# A helical minibinder against a bacterial DUF1353 protein

The target was a bacterial protein containing DUF1353, a domain of unknown function.

Target sequence: MECIAYKSGYKYQMVMAYEVNIPIKPALDIFTDYINLTQGGLLTIKKGYAWDGPSGPTIDTPNFMRGSLVHDALYQLMRTEDEHFSKGQYRDAADRLLRSMCREDGMSWVRAWWVYHGLKIGGDAAADPSHKKATQHAPKGCEKVTT

Its site was a largely helical surface bearing the tryptophans W109, W113 and W114, along with V110, H117 and I121. Around them lay the basic residues R99, R103, R111 and K120, and the loop residues P57, T58, I59 and S108. The binder had 64 residues and met this surface with three helices.

Starting binder sequence: NIEEEFQRFLDKQGKDLKEDIKENPESGKQFKETFSLVKDKEGFKTPEEMREFFKKEFLEFKKQ

This is the structural model for those sequences.
């Protein structure tokens, strides 16, 4: 078979895994291809994880990147693991965590404020399962390859 | 004195916003747009209501 299946549009990619303890503790361990989150709140984002950086009309500054990585991973879990990690239950906690992680990394309080409130008002659709990135196939004729 | 601490806090936020604008001119627009959305969602009608909203967030910040 000469077919590939891929997703496009990502701006950044992890070259090393990142682990962090977070205050978000799901009812059961969640293990995916690139993201693990244990019941105890240990989040692992694996080498090769790709994402677009901070959402919205903000500039990608160094003090924003670590928080945005974690936030994007949690939003991906809300999209893909919604039965056990729903946006209704976890989105506010993820948005608050972004605010606090950015503050830890030196972001001004006022900027972290507008980042958080911008997401709180505008981020609901991004966490929805219907906004999973579409799988693309190549070459022409490979649209039936499963990922 | 809580009121003096809160006023110093507000002054610092104004300075930090000015610094953010110097580094990225779009920051002023981004702040104003977000502030307008929060105002509409929270229903602020007076400067006093706005001040009380930020004072509540200031007090939460102090707990950290």
């Amino acid at each position: 078979m000469e077919c590939i299946a891929y997703k496009s549009g990502y701006k950044y990619q992890m070259v090393m895994a990142y682990e962090v303890n977070i205050p978000i503790k799901p009812a059961l361990d969640i293990f995916t291809d690139y993201i693990n989150l244990t019941q105890g709140g240990l989040l692992t984002i694996k080498k090769g994880y790709a994402w677009d950086g901070p959402s919205g009309p903000t500039i990608d500054t160094p003090n924003f990147m670590r928080g945005s990585l974690v936030h994007d991973a949690l939003y991906q879990l809300m999209r893909t693991e919604d039965e056990h990690f729903s946006k209704g239950q976890y989105r506010d906690a993820a948005d608050r965590l972004l605010r606090s992680m950015c503050r830890e990394d030196g972001m001004s309080w006022v900027r972290a404020w507008w980042v958080y409130h911008g997401l709180k008002i505008g981020g609901d659709a991004a966490a929805d399962p219907s906004h999973k990135k579409a799988t693309q196939h190549a070459p022409k004729g490979c649209e039936k390859v499963t990922t | 004195n809580i009121e003096e601490e809160f006023q110093r806090f507000l002054d610092k936020q104004g300075k930090d916003l000015k610094e953010d604008i110097k580094e990225n001119p779009e920051s002023g627009k981004q702040f104003k747009e977000t502030f307008s959305l929060v105002k509409d969602k929270e229903g602020f009608k007076t400067p006093e209501e706005m001040r009380e909203f930020f004072k509540k967030e200031f007090l939460e910040f102090k707990k950290q």

All structures and binding outcomes described here were computed, not measured. Each trial altered the working design, the best so far, and was compared with it.

## Helices 1 and 2 around target W114

The first trial made the change D20E in helix 1, and the modeled complex suggested tighter binding. The aspartate had hydrogen-bonded to target S108. Glutamate, one methylene longer, kept that bond and also reached target R111 and W114, which probably explained the gain. Elsewhere, binder K41 came into contact with target I121. D20E entered the working design.

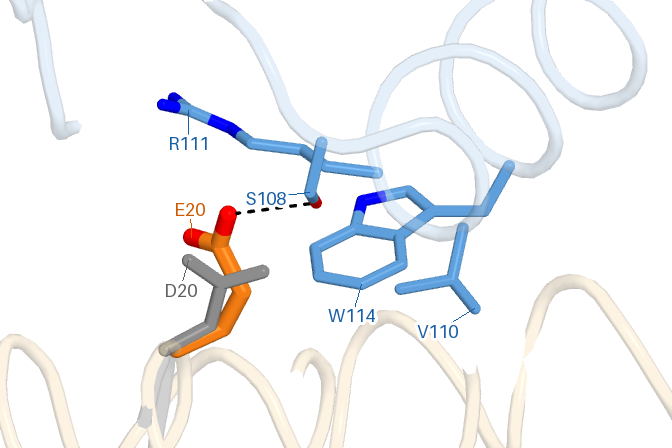
D20E near target S108, V110, R111 and W114, with the old side chain gray, the new one orange and target residues blue. Here and below, any dashes link polar atoms that lie close in one sampled model; the description keeps to bonds found in a majority of the models.

Following Q30M, F31L, T34L and F61I, the binder was predicted to bind far more weakly. The original residues had covered target P57, V110, H117 and all three tryptophans, whereas the variant had no reliable placement. Losing two aromatic rings may have mattered, but no single change could be blamed, and the set was dropped.

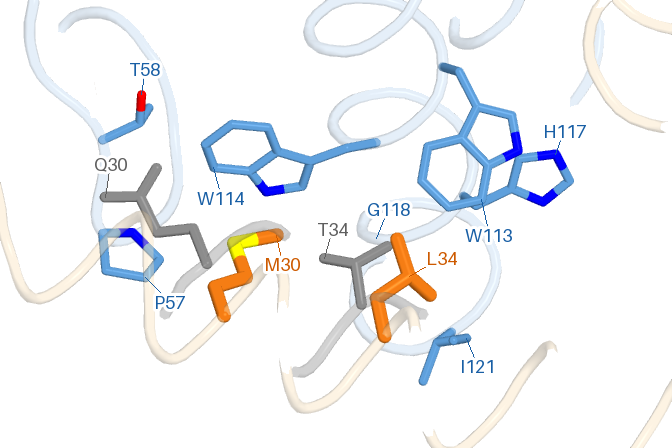
T34L and Q30M near target P57, W113, W114 and H117.

The computed verdict on E20Q was greatly reduced binding. Glutamine resembles glutamate in size but is neutral, and with it no dependable model of the complex emerged. This suggested that the negative charge mattered beside target S108 and the positive R111. E20 stayed.

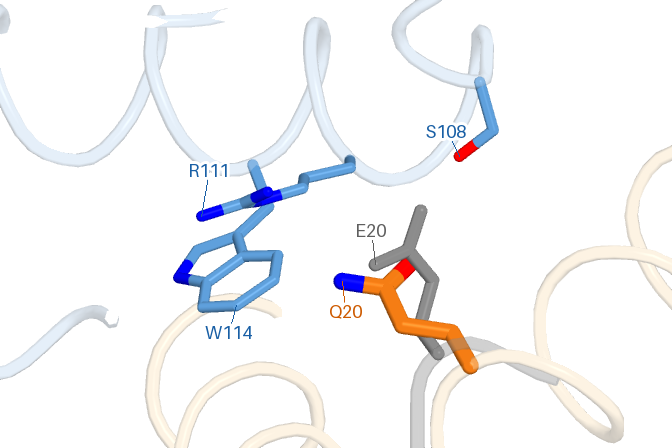
E20Q near target S108, R111 and W114.

Introduced into helix 1, E23A was roughly neutral for predicted binding. Neither residue made lasting contact with the target, so this acid seemed dispensable. The change was not kept.

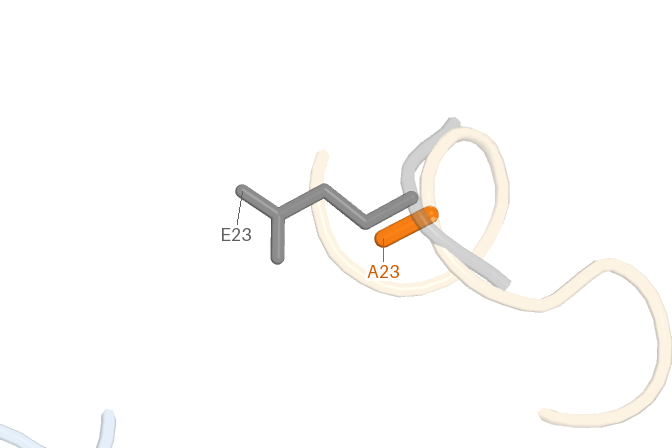
E23A, with no target residue close enough to draw.

Modeling suggested that Q30F, in helix 2, loosened binding sharply. Glutamine had rested against target P57 and W114, but the phenylalanine variant could not be positioned with confidence. A broad, rigid ring may have been too bulky between the target's loop and helix. Q30 was retained.

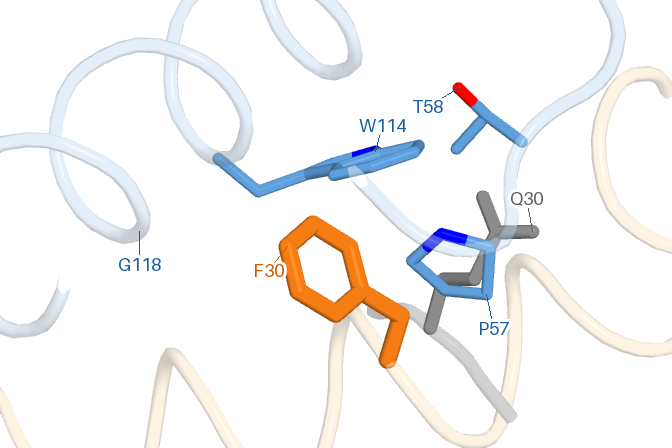
Q30F near target P57, T58, W114 and G118.

## The core around target W113

After E57R in helix 3, predicted binding was much weaker. Binder E57 had formed a salt bridge with target R99, hydrogen-bonded to H117 and touched W109 and W113. Arginine would put a positive charge next to R99, a likely reason that no credible complex was found. The glutamate remained.

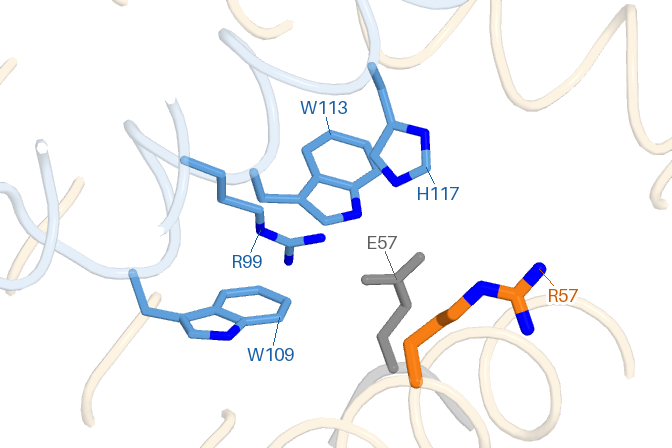
E57R, overlaid on the earlier pose, near target R99, W109, W113 and H117.

For F31N, F53T, F54R and F61R together, the prediction was a large loss of binding. These phenylalanines had covered target V110 and the tryptophans. Making them all polar or charged probably stripped away hydrophobic contact and may have disturbed the binder's own core. The variant had no convincing binding mode and was discarded.

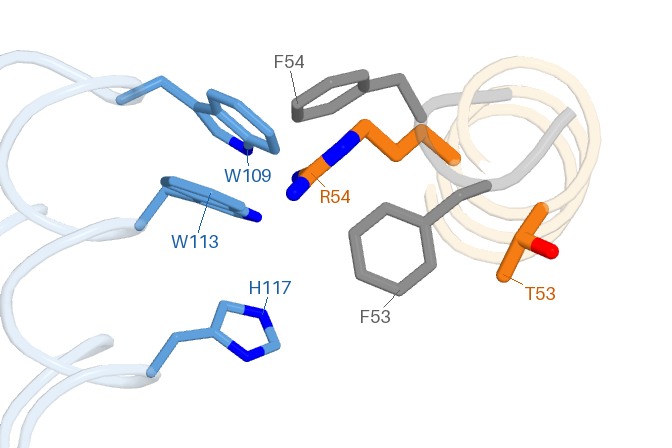
F54R and F53T, overlaid on the earlier pose, near target W109, W113 and H117.

The combination of E20R, Q30S, V38D and F53Y was a severe setback for predicted binding. It reversed the charge beside target R111, shortened a side chain at P57, and brought a carboxylate and a hydroxyl toward W113. Any of these could have left the complex as uncertain as it was, and none was adopted.

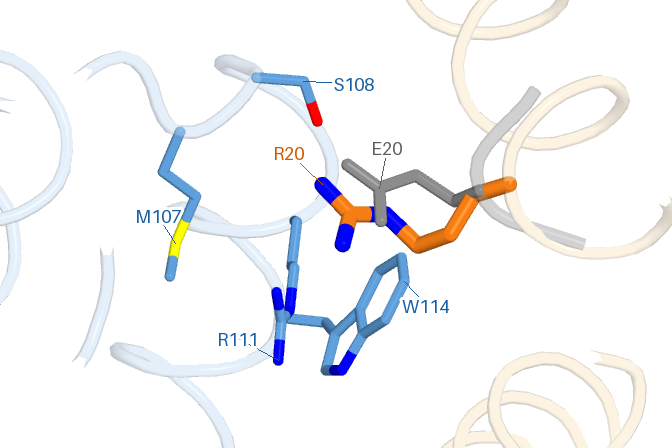
E20R, overlaid on the earlier pose, near target S108, R111 and W114.

The calculations indicated that E20F, F35S, F54W and E57K greatly loosened binding. Binder F35 had only grazed target W113, while F54 had lain against it. No trustworthy pose showed their replacements, but the set also removed the acids at binder positions 20 and 57, each already costly to replace alone. It was set aside.

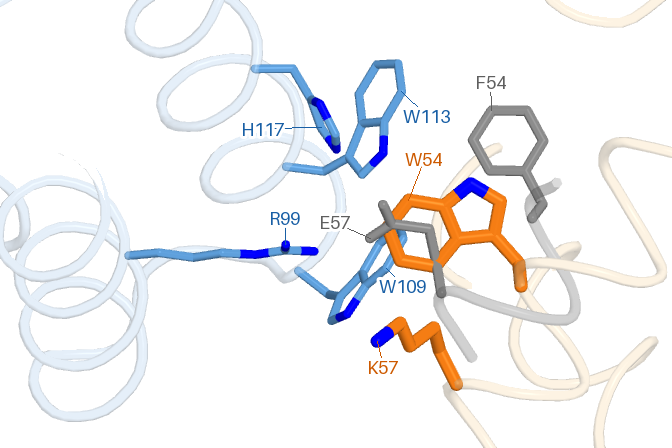
F54W and E57K, overlaid on the earlier pose, near target R99, W109, W113 and H117.

With S27W, F31V, V38H and F54A, the binder was expected to bind far more weakly. Two rings that had met target W113 gave way to small side chains, while bulk was added beside W114 and H117. Gaps and crowding were both plausible, although the model was too uncertain to distinguish them. The working design was unchanged.

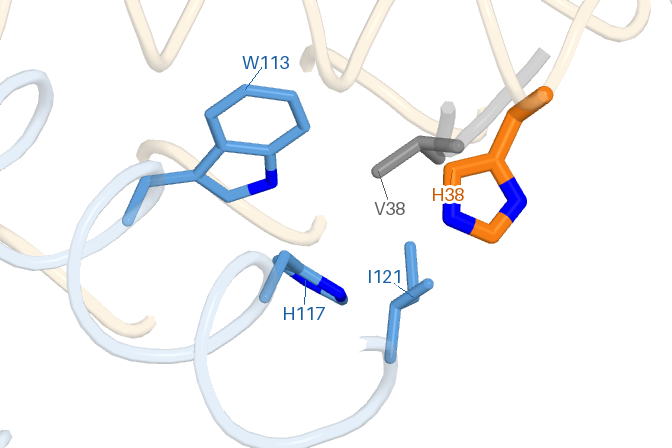
V38H, overlaid on the earlier pose, near target W113, H117 and I121.

## The binder loop and the edges of the site

The modeled verdict on N24A was much poorer binding. This asparagine, in the loop between helices 1 and 2, had touched target I59, and without it the binder had no well-defined placement. So modest a contact did not readily explain the loss; asparagine often stabilizes turns and may have done so here. N24 was kept.

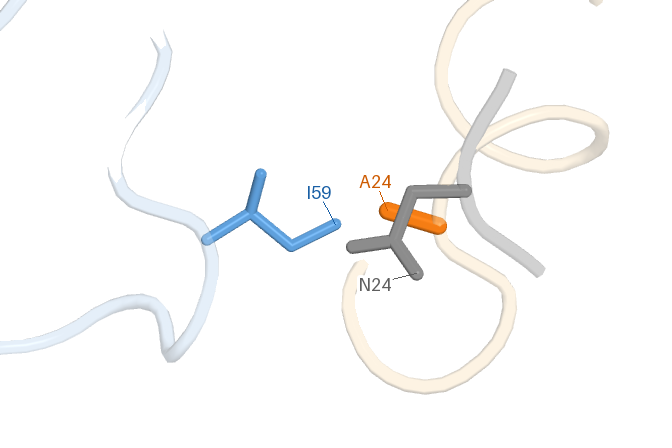
N24A near target I59.

Introduced into helix 2, S27N was an improvement for predicted binding. Serine and asparagine both lay against target W114, so the contacts did not explain the gain, though the larger amide may have fitted the ring more closely. N27 joined E20 in the working design.

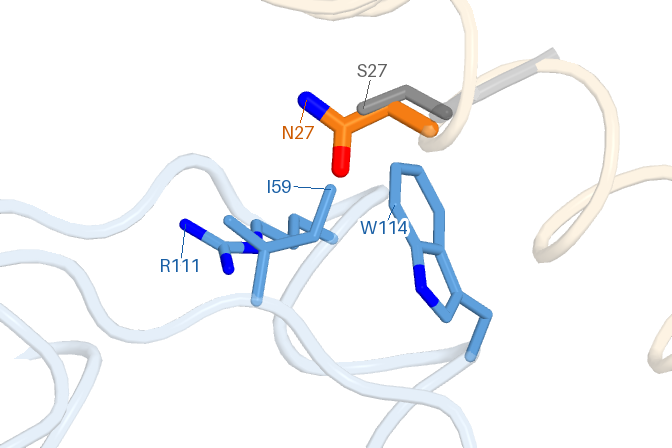
S27N near target I59, R111 and W114.

The modeled complex suggested that Q30I, F44L, F54L and F61E together tightened binding. Binder I30 kept glutamine's contacts with target P57 and W114 but not T58. L54 reached target W109 as well as W113, while loop position 44 stayed clear of the target. Where F61 had simply rested on target W109, E61 hydrogen-bonded to it and formed a salt bridge with R103.

Elsewhere, binder E42 paired with target K120, F35 settled against W113, and F53 shifted from W113 to H117. Better charge pairing around the hydrophobic center was a plausible explanation, but this trial could not apportion credit. All four changes were carried forward.

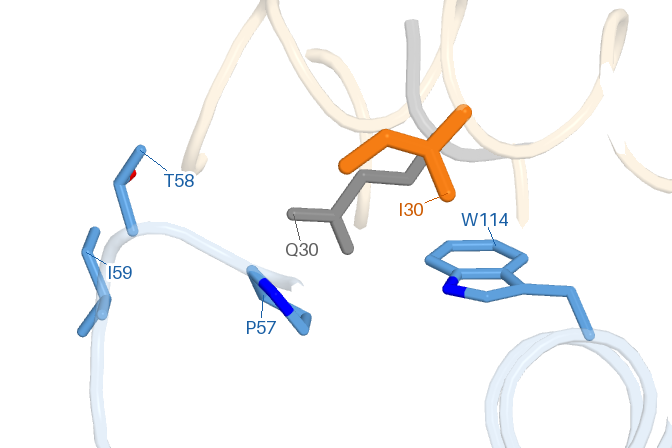
Q30I near target P57, T58, I59 and W114.

Following E23D, the binder was predicted to bind about as strongly as before. Position 23 again had no persistent target contact. The hydrogen bond from binder E61 to target W109 disappeared without evident cost, and E23 stayed in place.

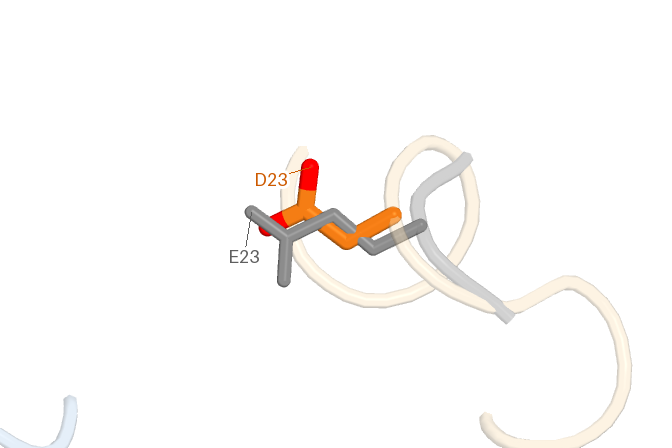
E23D, with no target residue near enough to draw.

The computed verdict on E61M was reduced binding. Methionine still touched target W109 but lost both the hydrogen bond to it and the salt bridge with R103. Since the hydrogen bond had seemed expendable in the previous trial, the salt bridge was probably the more important loss. E61 was retained.

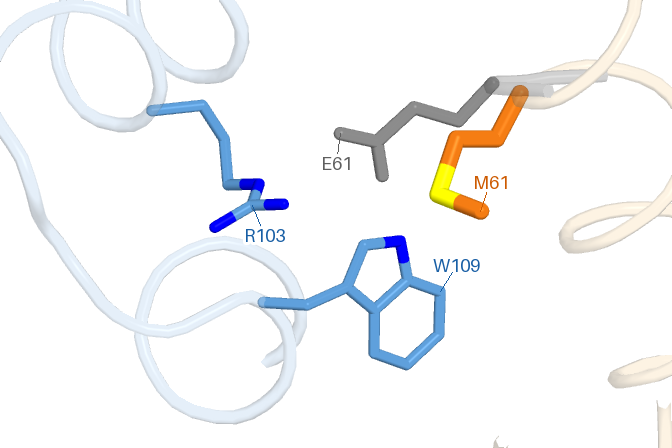
E61M near target R103 and W109.

## The flank formed by target W114, V110 and the loops

In helix 1, E20Y was a major setback for predicted binding. Glutamate's contacts with target S108, R111 and W114 gave way to an unresolved binding mode. Tyrosine can hydrogen-bond and stack, but it is bulky and, like glutamine, lacks the charge this position appeared to need. The change was rejected.

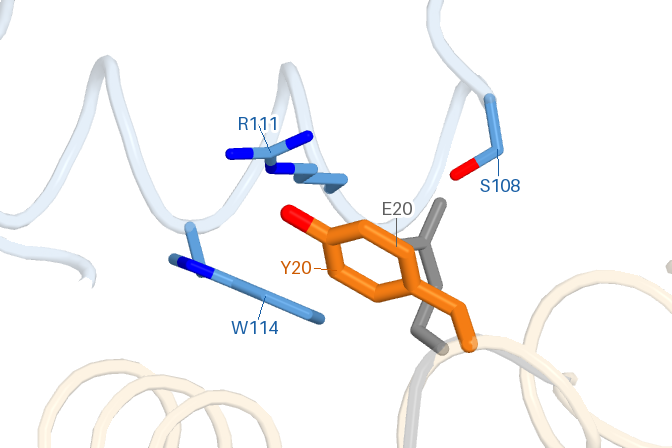
E20Y, overlaid on the earlier pose, near target S108, R111 and W114.

Modeling suggested that N27S, I30R, F35N and L37F, all in helix 2, loosened binding drastically. They undid the earlier gain at binder position 27, put charged or polar groups at target P57, W114 and W113, and enlarged the side chain facing I121. With no reliable complex, their effects could not be separated, and all were dropped.

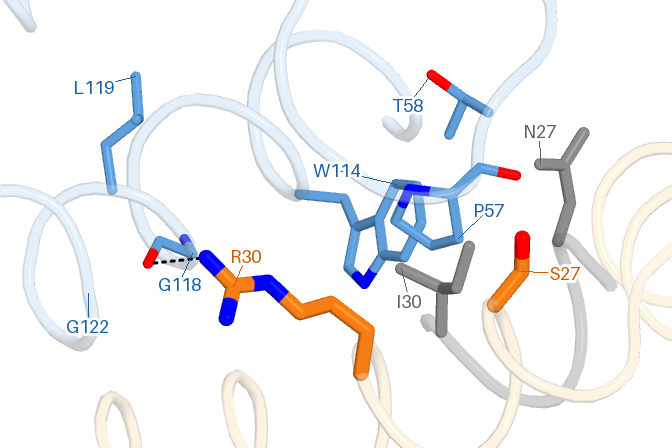
I30R and N27S near target P57, T58, W114 and G118.

Following E20N, N24K, I30L and E42D, predicted binding was far weaker. Binder N20 touched target W114 but lost S108 and R111, L30 kept P57 but lost W114, and the shorter D42 no longer paired with K120. Binder K24 kept target I59 and added a hydrogen bond to the backbone of P57, which apparently did not offset the losses. The set was not kept.

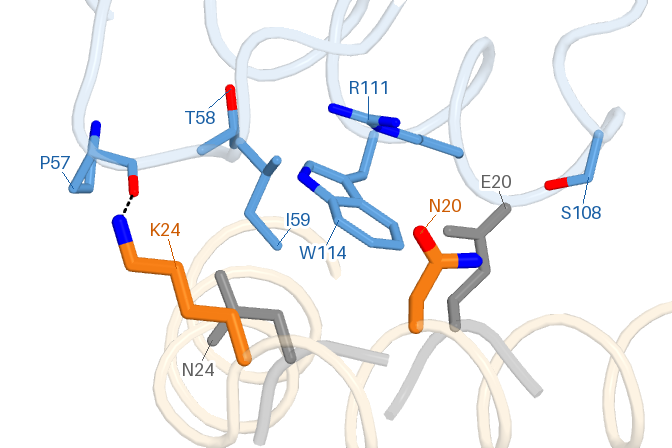
E20N and N24K near target P57, I59, S108, R111 and W114.

The prediction for Q13W in helix 1 was greatly reduced binding. Glutamine had lain against target W109 and hydrogen-bonded to the backbone of V110. A large indole probably could not reproduce that geometry, and the binder's position became uncertain. Q13 remained.

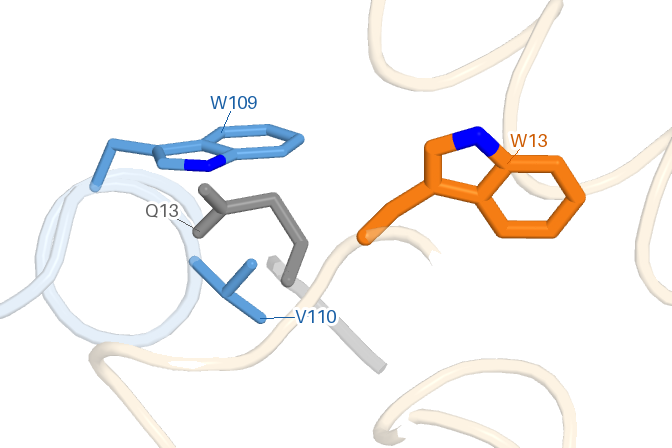
Q13W near target W109 and V110.

## The interface as a whole

The best design carried D20E, S27N, Q30I, F44L, F54L and F61E. It was predicted to bind far better than the starting design, with a confidently modeled interface.

Final binder sequence: NIEEEFQRFLDKQGKDLKEEIKENPENGKIFKETFSLVKDKEGLKTPEEMREFLKKEFLEEKKQ

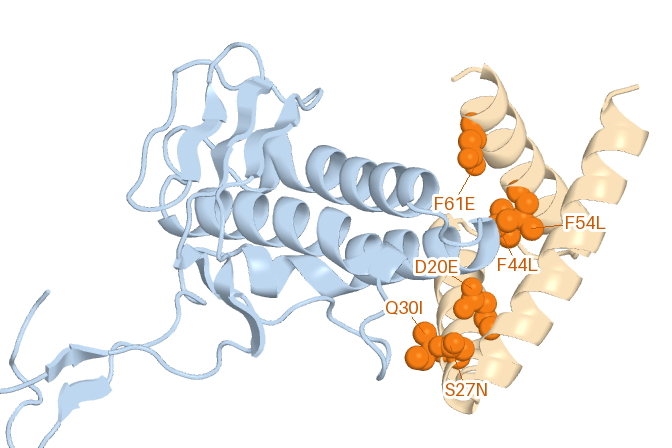
The final complex, with the target pale blue, the binder pale orange and side chains that differ from the start as orange spheres.

The predictions favored a hydrophobic center, with binder F9, L17, I30, F31, F35, V38 and L54 covering the target's tryptophans, F53 at H117 and L37 at I121. Most of these were never varied alone, so their individual preferences remained open.

Around that center, the models favored glutamates facing the target's basic residues: binder E20 near R111 and S108, E57 at R99 and E61 at R103, each supported by single changes. Binder E42 at K120 fitted the pattern but was not tested alone. The models also preferred binder Q13 at the backbone of target V110, N24 beside I59 and N27 against W114, whereas position 23 was tolerant.

The predictions argued against removing the charge at binder positions 20 and 61 or reversing it at 57, placing large aromatics at 13, 20 or 30, trimming N24 to alanine, and replacing several central hydrophobic residues with polar ones at once.